# Mutating a nanobody against cytochrome c oxidase assembly factor 6

Target, cytochrome c oxidase assembly factor 6 from Tremellales: MFGLFSSSSSSPPPTTSTNPPNKAERQACWDSRDTYFTCLTDNGVRLAGEEGKGVCEKEKEVYSRNCGKSWIDYFNKRRALELRQKATFDAASKQRDENPANVGR

Starting nanobody (VHH): EVKLVESGGGLVQPGGSLRLSCAASGSLFRFFYVGWYRQTPGKQRDLVADIFDDGITDYGDSVKGRFTISRDNTKNTVYLQMNSLKPEDTAVYYCYGLTKDDDGYWGQGTQVTVSS

Computed backbone of the complex, before any changes:
Amino acid sequence: MFGLFSSSSSSPPPTTSTNPPNKAERQACWDSRDTYFTCLTDNGVRLAGEEGKGVCEKEKEVYSRNCGKSWIDYFNKRRALELRQKATFDAASKQRDENPANVGR
Amino acid sequence: EVKLVESGGGLVQPGGSLRLSCAASGSLFRFFYVGWYRQTPGKQRDLVADIFDDGITDYGDSVKGRFTISRDNTKNTVYLQMNSLKPEDTAVYYCYGLTKDDDGYWGQGTQVTVSS
């Protein structure tokens, strides 16, 4: 996928005065977010900011450069919520499997 | 059709206060992000303050401690309370909303002038 973005076709000068970020800038922010979050997950880190020295530092730097502060706070909070919801769901499903009286979807 | 309409701008003396409103003509619930931006002639728009649908906020360094952004979903309105105004705050203030469908909407802007 990234090869498609490196194919810098002939184009007019880039529009650089968009604030807030345009769609391309938002995509760069979200892509760097996904890269950082994947790194955290691959290293067993539950909460962004708790990864420890040297872990995912490059990915965090790119993420911080591509995304505004409030966006980073928002995405990090949502990741923590999603992981908590997944853990709750997995626990409920496990309890359902261990208690036949709760058999259902 | 969703529109954002700013109001509350005007002329104020240094040290004064203004409250800007950004009213959504449809439903504010469609916007997960709302930001106030300002522009002076010949310059790019700068972030003043923003707020997400869960209450997370941020402020530009030059307004931190003086401005407060808030969101009232029952009135479909985002507010910018501007205290301790300075001549440097003179600008056209724009409201920007981003929907979950990744559609961005700008208001038409409201002029704020801080002058003695």
């Amino acid at each position: 996928m990234f090869g498609l973005f490196s194919s810098s076709s002939s184009s007019p000068p880039p529009t650089t005065s968009t604030n807030p970020p345009n769609k391309a800038e938002r995509q760069a922010c979200w892509d760097s977010r996904d890269t950082y979050f994947t790194c955290l997950t691959d290293n067993g880190v539950r909460l962004a900011g708790e990864e420890g020295k040297g872990v995912c530092e490059k990915e965090k730097e790119v993420y911080s450069r591509n995304c505004g502060k409030s966006w980073i706070d928002y995405f990090n909070k949502r990741r923590a919520l999603e992981l908590r919801q997944k853990a709750t769901f997995d626990a409920a499903s496990k309890q359902r499997d261990e208690n036949p009286a709760n058999v259902g979807r | 059709e969703v529109k954002l309409v700013e109001s509350g701008g005007g002329l104020v003396q240094p040290g004064g206060s203004l409250r800007l409103s950004c009213a959504a003509s449809g439903s504010l619930f469609r916007f997960f992000y709302v930001g106030w931006y300002r522009q002076t002639p010949g310059k790019q728009r700068d972030l003043v303050a923003d707020i997400f649908d869960d209450g997370i906020t941020d402020y530009g360094d030059s307004v931190k401690g003086r401005f407060t952004i808030s969101r009232d979903n029952t009135k479909n309105t985002v507010y910018l309370q501007m205290n301790s105004l300075k001549p440097e705050d003179t600008a056209v203030y724009y409201c920007y909303g981003l929907t979950k469908d990744d559609d961005g909407y700008w208001g038409q802007g409201t002029q704020v002038t801080v002058s003695s």

The site has a helical part, including target Arg26, Trp30, Ser70, Trp71, Asp73, Tyr74 and Lys77, and a loop around target Pro20. The nanobody's CDR1 and CDR2 gather around target Trp71 and Tyr74, CDR3 reaches target Arg26, and framework residues meet the loop.

All structures and binding effects here are computed, not measured. Numbering runs sequentially along each chain, without an antibody scheme. Every mutation is in the nanobody and is made on the parent, the best design so far.

## Leu98→Glu

Leu98, in CDR3, rests against target Arg26 and Trp71. Relative to the parent, Glu makes the predicted interaction neither stronger nor weaker, so the parent stays.

Glu98 forms a salt bridge with target Arg26 and touches Trp30 instead of Trp71. The pose shifts, nanobody Asp102 loses its own bridge to that arginine, and nanobody Tyr37 leaves target Pro20. Trading one salt bridge for another probably brings little net gain.

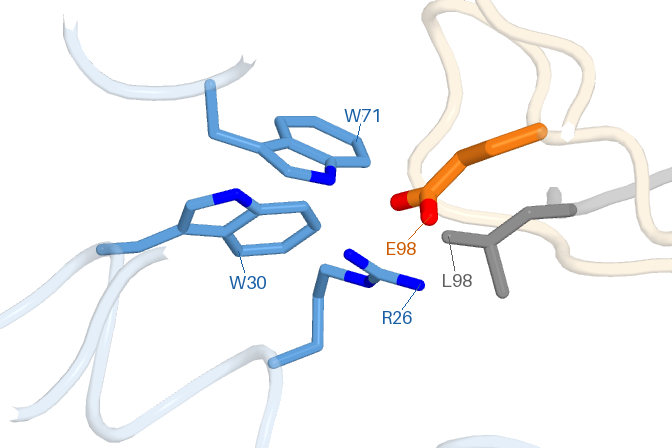
Leu98→Glu beside target Arg26, Trp30 and Trp71, with the old side chain gray, the new one orange and target residues blue. Throughout, dashed lines are the polar contacts of just the one model drawn; some don't hold up in repeat predictions, and the text doesn't count them.

## Phe52→Gln/Tyr96→Val

Phe52, in CDR2, contacts target Ser70, Trp71 and Tyr74. Tyr96, in CDR3, lies on target Pro20 and hydrogen-bonds to Arg26. Against the parent, this mutant likely loses on binding by a wide margin and is dropped.

It has no reliable placement on the target. Two aromatic rings disappear together, so neither mutation can be blamed alone.

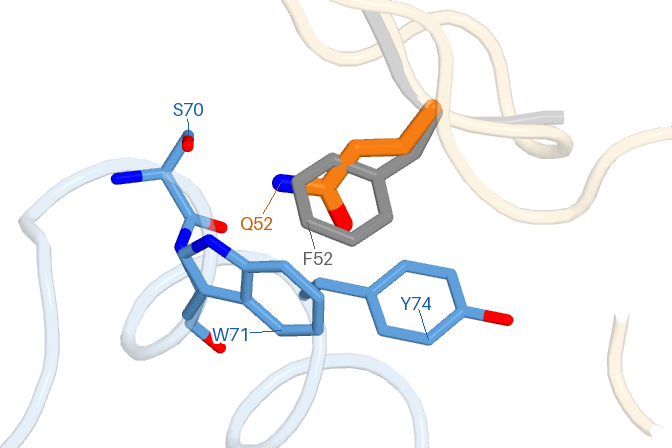
Phe52→Gln near target Ser70, Trp71 and Tyr74, with the mutant laid onto the parent's pose.

## Leu98→Trp

This mutation puts an indole where Leu98 meets target Arg26 and Trp71. Next to the parent, the mutant is predicted to bind worse, and Leu stays.

Its pose is too uncertain to assign contacts. Since Glu is tolerated here, the bulk of the ring may be the difficulty.

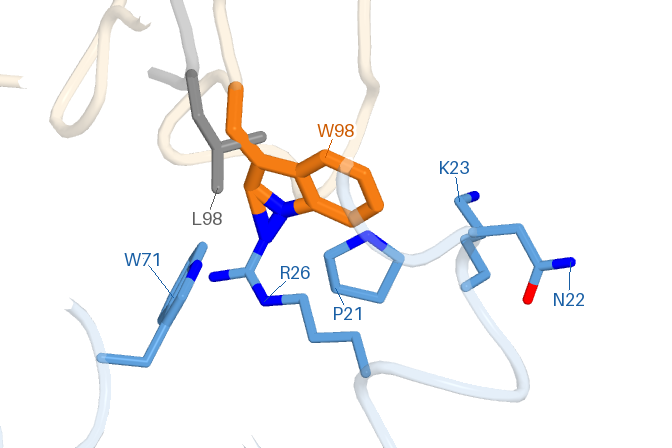
Leu98→Trp among target Pro21, Asn22, Lys23, Arg26 and Trp71.

## Tyr33→Ser/Leu98→Arg

Tyr33, in CDR1, leans on target Trp71, while Leu98 touches both that ring and target Arg26. The paired change greatly hurts predicted binding and is discarded.

No dependable pose emerges. Ser removes an aromatic contact, and Arg could bring like charges together at target Arg26; either or both may be responsible.

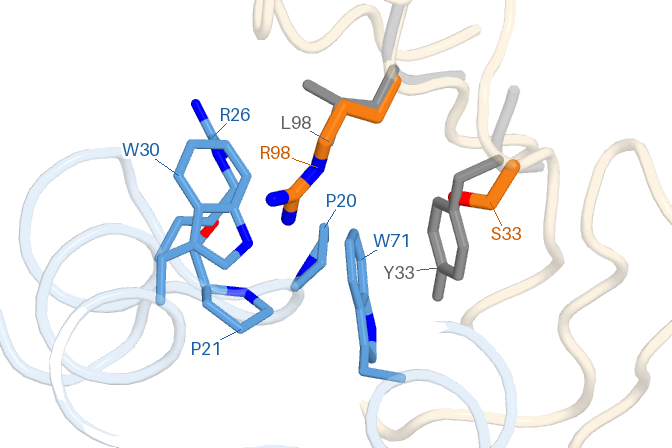
Tyr33→Ser/Leu98→Arg near target Pro20, Pro21, Arg26, Trp30 and Trp71, with the mutant laid onto the parent's pose.

## Phe52→Tyr

A hydroxyl is added to the ring that sits against target Ser70, Trp71 and Tyr74. It makes the modelled interaction weaker than the parent's, so Phe is kept.

The mutant's placement is unresolved. Plausibly the spot offers neither room nor a hydrogen-bond partner for the hydroxyl.

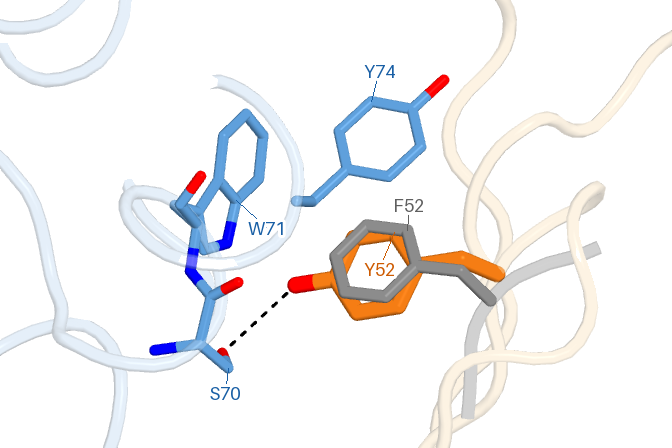
Phe52→Tyr beside target Ser70, Trp71 and Tyr74.

## Phe52→Leu

An aliphatic side chain replaces the ring contacting target Ser70, Trp71 and Tyr74. Against the parent, it is expected to lose heavily on binding and is set aside.

The complex has no trustworthy pose. Hydrophobicity alone seems insufficient: Leu lacks the broad, flat face that phenylalanine offers to neighboring aromatics.

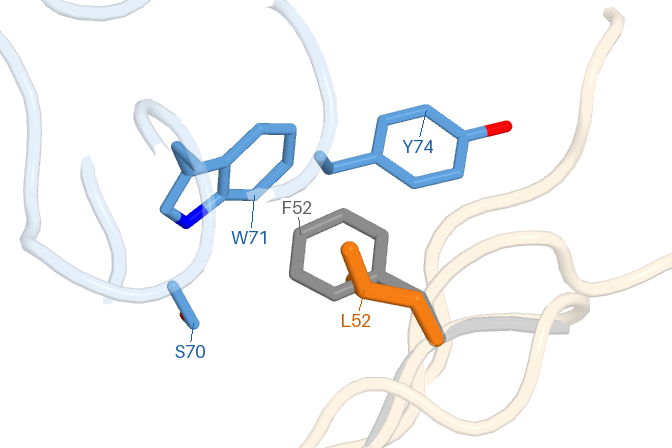
Phe52→Leu near target Ser70, Trp71 and Tyr74, with the mutant laid onto the parent's pose.

## Asp50→Leu

Asp50, in CDR2, hydrogen-bonds to target Ser70. The Leu mutant is predicted to bind better and becomes the parent.

Leu50 makes a simple packing contact with that serine. Nanobody Asp53 gains contact with target Tyr74, while nanobody Ile56 leaves target Ser70. Shielding a carboxylate from water is costly, and the hydrogen bond may not have repaid that cost.

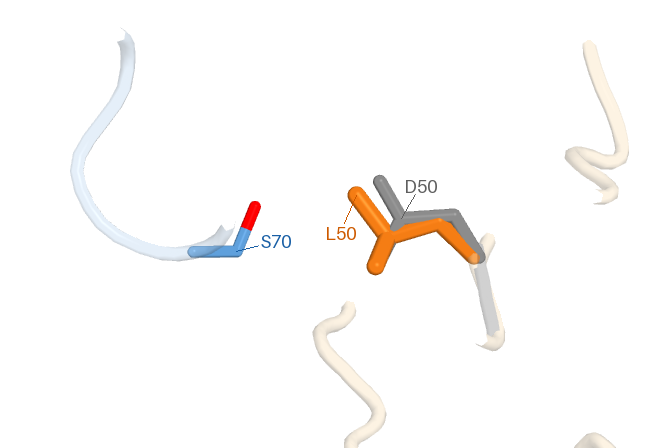
Asp50→Leu beside target Ser70, with the old binder laid onto the new pose.

## Asp58→Leu

Asp58, also in CDR2, touches target Ser70 in the new parent. Changing it to Leu hurts predicted binding, and the parent is unchanged.

Leu58 reaches target Ser70 and Tyr74, and nanobody Asp54 gains a hydrogen bond to that tyrosine. However, nanobody Asp53 loses one, and nanobody Leu50 and Phe52 both come off target Ser70. In this setting, the new contacts seem to come at the expense of existing ones.

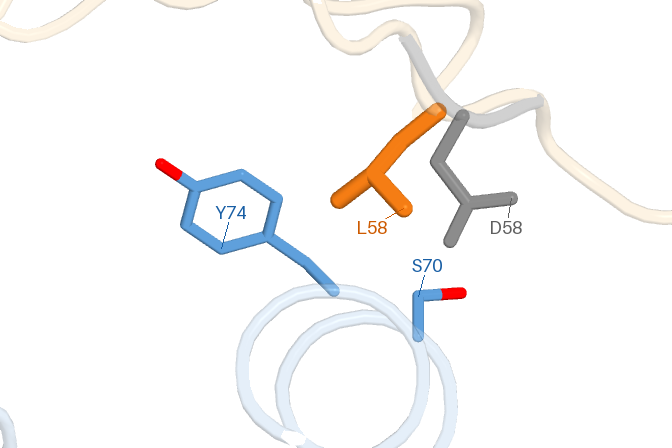
Asp58→Leu beside target Ser70 and Tyr74, with the old binder laid onto the new pose.

## Asp58→Leu/Tyr96→Leu

In the parent, Asp58 contacts target Ser70 and Tyr96 lies against target Pro20. Two leucines make the computed interaction stronger, and both are carried forward.

The pose shifts. Leu58 spans target Ser70, Asp73 and Tyr74, while Leu96 has no lasting target contact. Nanobody Phe32 trades target Tyr74 for Arg26, nanobody Ile56 reaches target Arg78, and nanobody Asp54 hydrogen-bonds to target Tyr74. Nanobody Tyr37 releases target Asn19 and Pro20.

Since Leu58 alone is unfavorable, Tyr96→Leu makes the difference in this background, perhaps by letting the nanobody reseat. Its effect alone is untested.

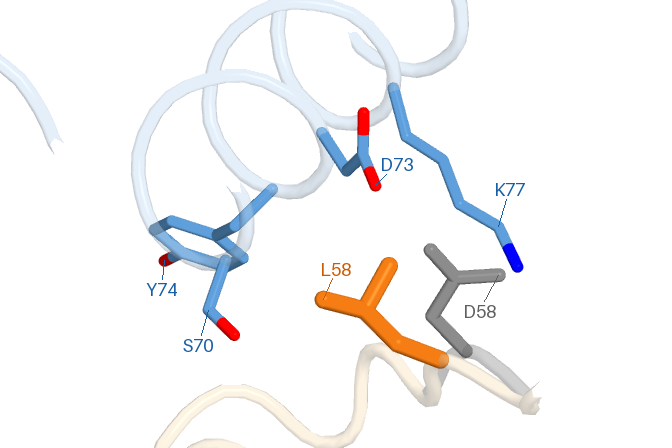
Asp58→Leu near target Ser70, Asp73, Tyr74 and Lys77, with the old binder laid onto the new pose.

## Leu58→Val

Leu58 now covers target Ser70, Asp73 and Tyr74. Against this parent, the shorter Val likely wins on binding, and the mutant takes over as parent.

Val58 keeps target Asp73 and Tyr74 but gives up Ser70. The pose moves again, bringing nanobody Leu98 onto target Pro21 and nanobody Trp106 onto target Pro20. A compact hydrophobic side chain may let the nanobody fit the helix and loop at once.

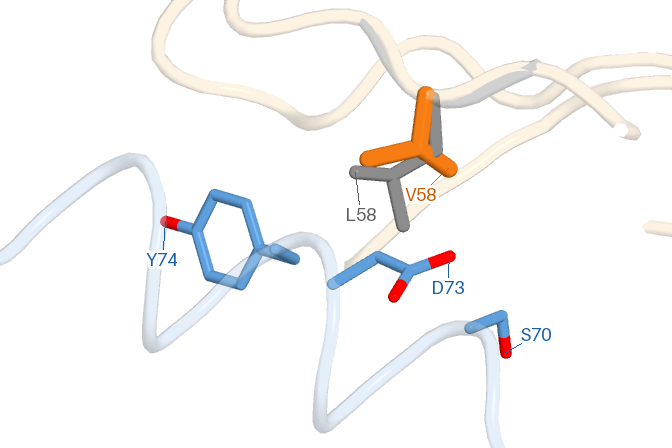
Leu58→Val near target Ser70, Asp73 and Tyr74, with the old binder laid onto the new pose.

## Leu96→Asp

In the current parent, Leu96 rests on target Pro20. The Asp mutant is predicted to bind far worse and is not kept.

Asp96 only grazes the proline. In the shifted pose, nanobody Leu98 moves from target Pro21 to Arg26, nanobody Phe32 loses that arginine, and nanobody Tyr37 loses target Thr18. A carboxylate is probably a poor partner for the nonpolar proline ring.

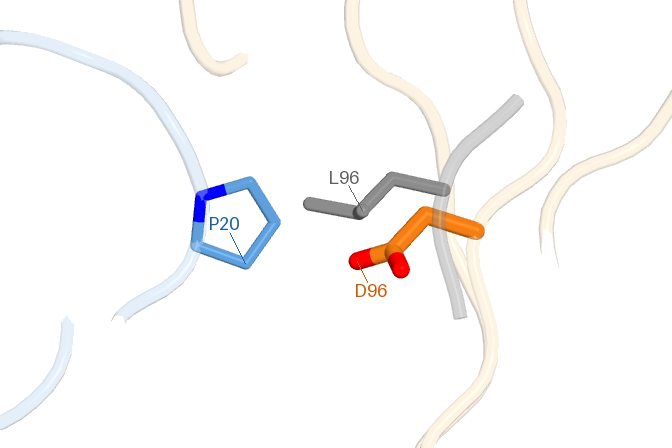
Leu96→Asp beside target Pro20.

## Ile56→Thr/Val58→Asp

Ile56 nestles among target Tyr74, Lys77, Arg78 and Leu81, and Val58 touches target Asp73 and Tyr74. Changing both sharply hurts predicted binding, so the parent stands.

Thr56 just brushes target Lys77, and Asp58 scarcely reaches target Ser70. The pose shifts, and among other rearrangements the hydrogen bond to target Tyr74 passes from nanobody Asp54 to Asp53. Lost hydrophobic surface and repulsion from target Asp73 are both plausible causes, but this mutant cannot separate them.

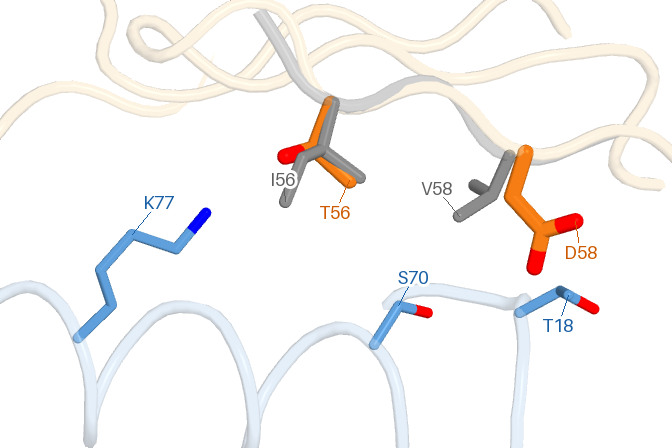
Ile56→Thr/Val58→Asp with target Thr18, Ser70 and Lys77, the old binder laid onto the new pose.

## Phe52→Leu in the current parent

Phe52 now contacts target Trp71 and Tyr74, without Ser70. Leu makes the expected interaction much weaker than the parent's, and Phe stays.

Again there is no credible pose. The apparent need for this ring persists after the changes around it.

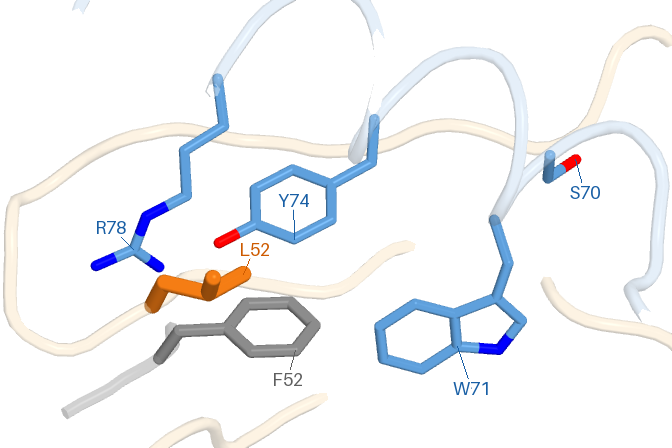
Phe52→Leu near target Ser70, Trp71, Tyr74 and Arg78.

## Phe52→Ser

A small polar side chain replaces the ring against target Trp71 and Tyr74. The mutant likely loses badly to the parent on binding and is dropped.

Its position on the target is undetermined. Ser presumably leaves both target rings without their packing partner.

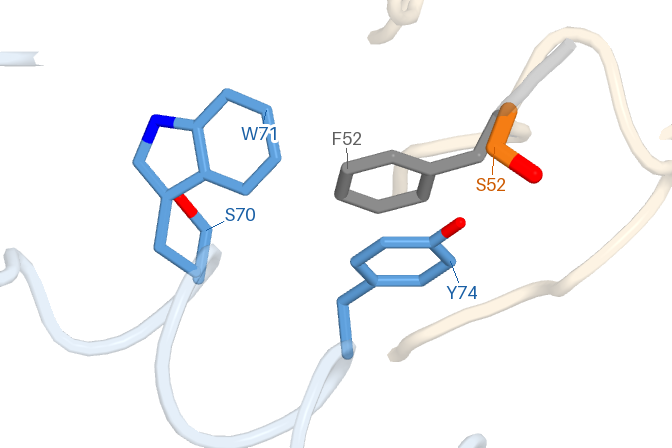
Phe52→Ser near target Ser70, Trp71 and Tyr74, with the mutant laid onto the parent's pose.

## Leu96→Val

This mutation shortens the side chain lying on target Pro20. Next to the parent, the mutant binds worse in the prediction, so Leu remains.

Val96 still touches the proline, although the pose shifts. The contacts do not explain the loss.

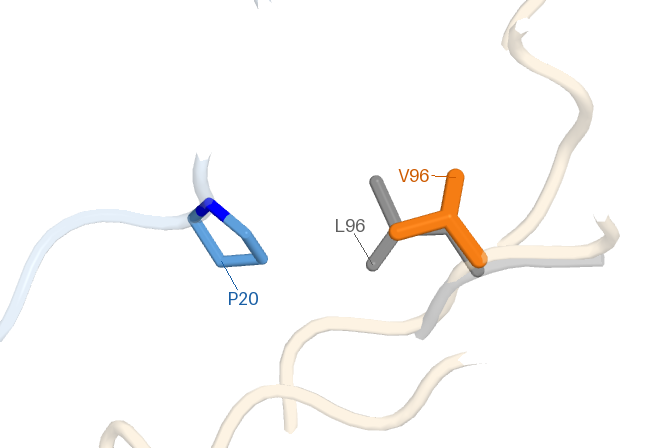
Leu96→Val beside target Pro20.

## Leu96→Gly

Here the side chain that meets target Pro20 is removed altogether. This hurts modelled binding, and the parent is retained.

Gly96 holds no consistent contact, and nanobody Trp106 also leaves target Pro20 as the pose moves. Leu96 may help seat the loop against its neighbor. The loss is milder than with Asp, suggesting that a charge here costs more than a gap.

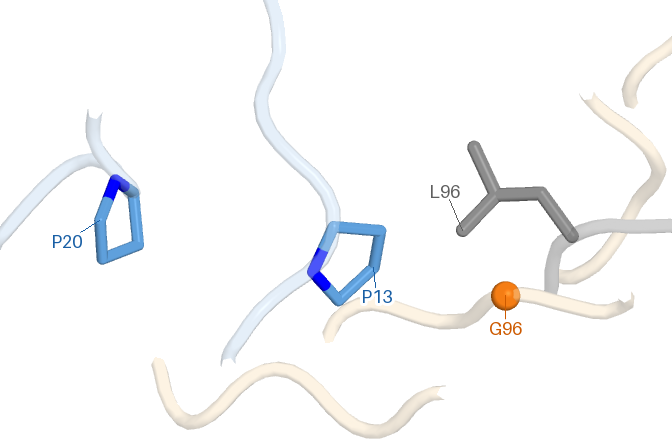
Leu96→Gly with target Pro13 and Pro20.

## Leu50→Asn

Leu50 makes only marginal contact with target Ser70 in this parent. Asn makes the predicted interaction far weaker and is not adopted.

Asn50 is just as marginal, but the pose shifts. Nanobody Asp102 exchanges its packing against target Lys23 and Arg26 for a backbone hydrogen bond to Arg26, and nanobody Tyr37 loses target Thr18. Nanobody Val58 and Leu98 gain target Ser70 and Trp71, respectively.

Direct contact does not account for the drop. Leu fares better than both Asp and the uncharged Asn, so nonpolar character probably matters, perhaps by supporting nearby nanobody side chains.

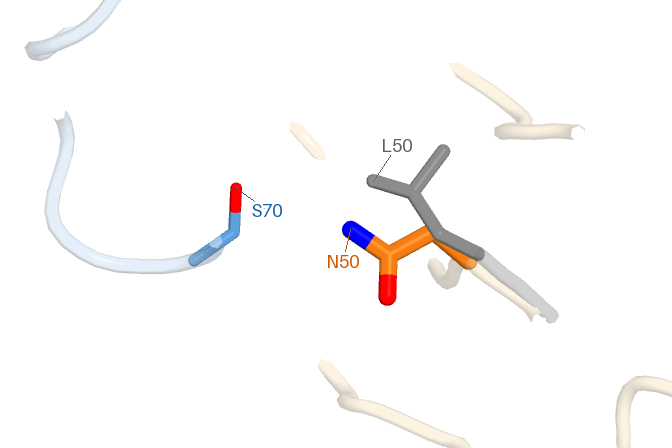
Leu50→Asn beside target Ser70, with the old binder laid onto the new pose.

## Ile56→Asp

Ile56 lies against target Tyr74, Lys77, Arg78 and Leu81. Against the parent, Asp is expected to lose on binding by a large margin, and Ile is kept.

No convincing pose is found. Although two of these neighbors are positively charged, their long aliphatic stems probably join the tyrosine and leucine in a hydrophobic patch that suits Ile.

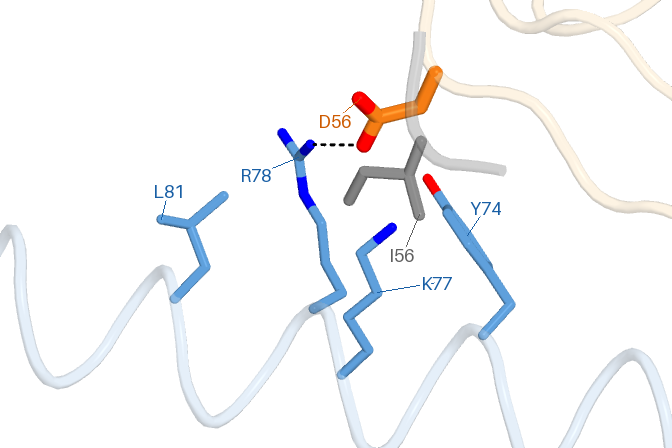
Ile56→Asp among target Tyr74, Lys77, Arg78 and Leu81.

## The resulting design

The best design carries Asp50→Leu/Asp58→Val/Tyr96→Leu. It is predicted to bind far better than the starting nanobody, with a confidently modelled interface.

Final sequence: EVKLVESGGGLVQPGGSLRLSCAASGSLFRFFYVGWYRQTPGKQRDLVALIFDDGITVYGDSVKGRFTISRDNTKNTVYLQMNSLKPEDTAVYYCLGLTKDDDGYWGQGTQVTVSS

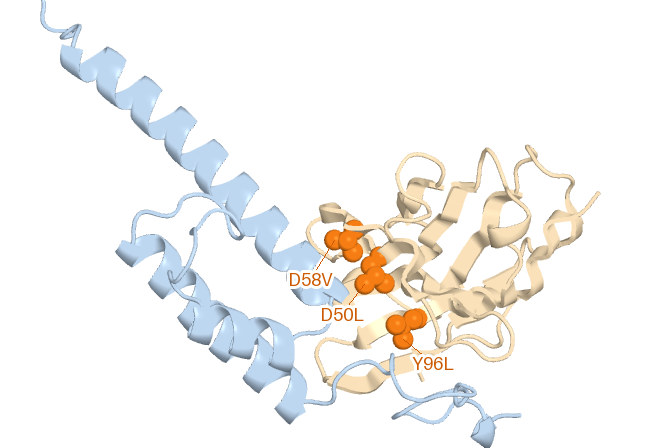
The whole final complex, with the target pale blue, the nanobody pale orange and side chains that differ from the start as orange spheres.

## What this target wants

The predictions favor a hydrophobic CDR2 against the target's helical surface. Nanobody position 52 prefers Phe against target Trp71 and Tyr74, with even Tyr falling short. Position 56 favors Ile beside target Tyr74, Lys77, Arg78 and Leu81. Position 50 favors Leu despite little direct contact, and position 58 favors compact Val once Leu96 is present.

At the target's loop, the predictions favor nanobody Leu96 on target Pro20, alongside nanobody Trp106. Nanobody Leu98 meets target Pro21; in the starting design, that position tolerates Glu but not Trp.

The final model also has nanobody Phe32 and Tyr33 against target Trp71, a hydrogen bond from nanobody Asp54 to target Tyr74, and a salt bridge from nanobody Asp102 to target Arg26. None of these is tested by a single mutation.

The computed results argue against replacing Phe52, shrinking Leu96, or putting polar side chains at nanobody positions 50, 56 and 96, even where a hydrogen bond or salt bridge looks available.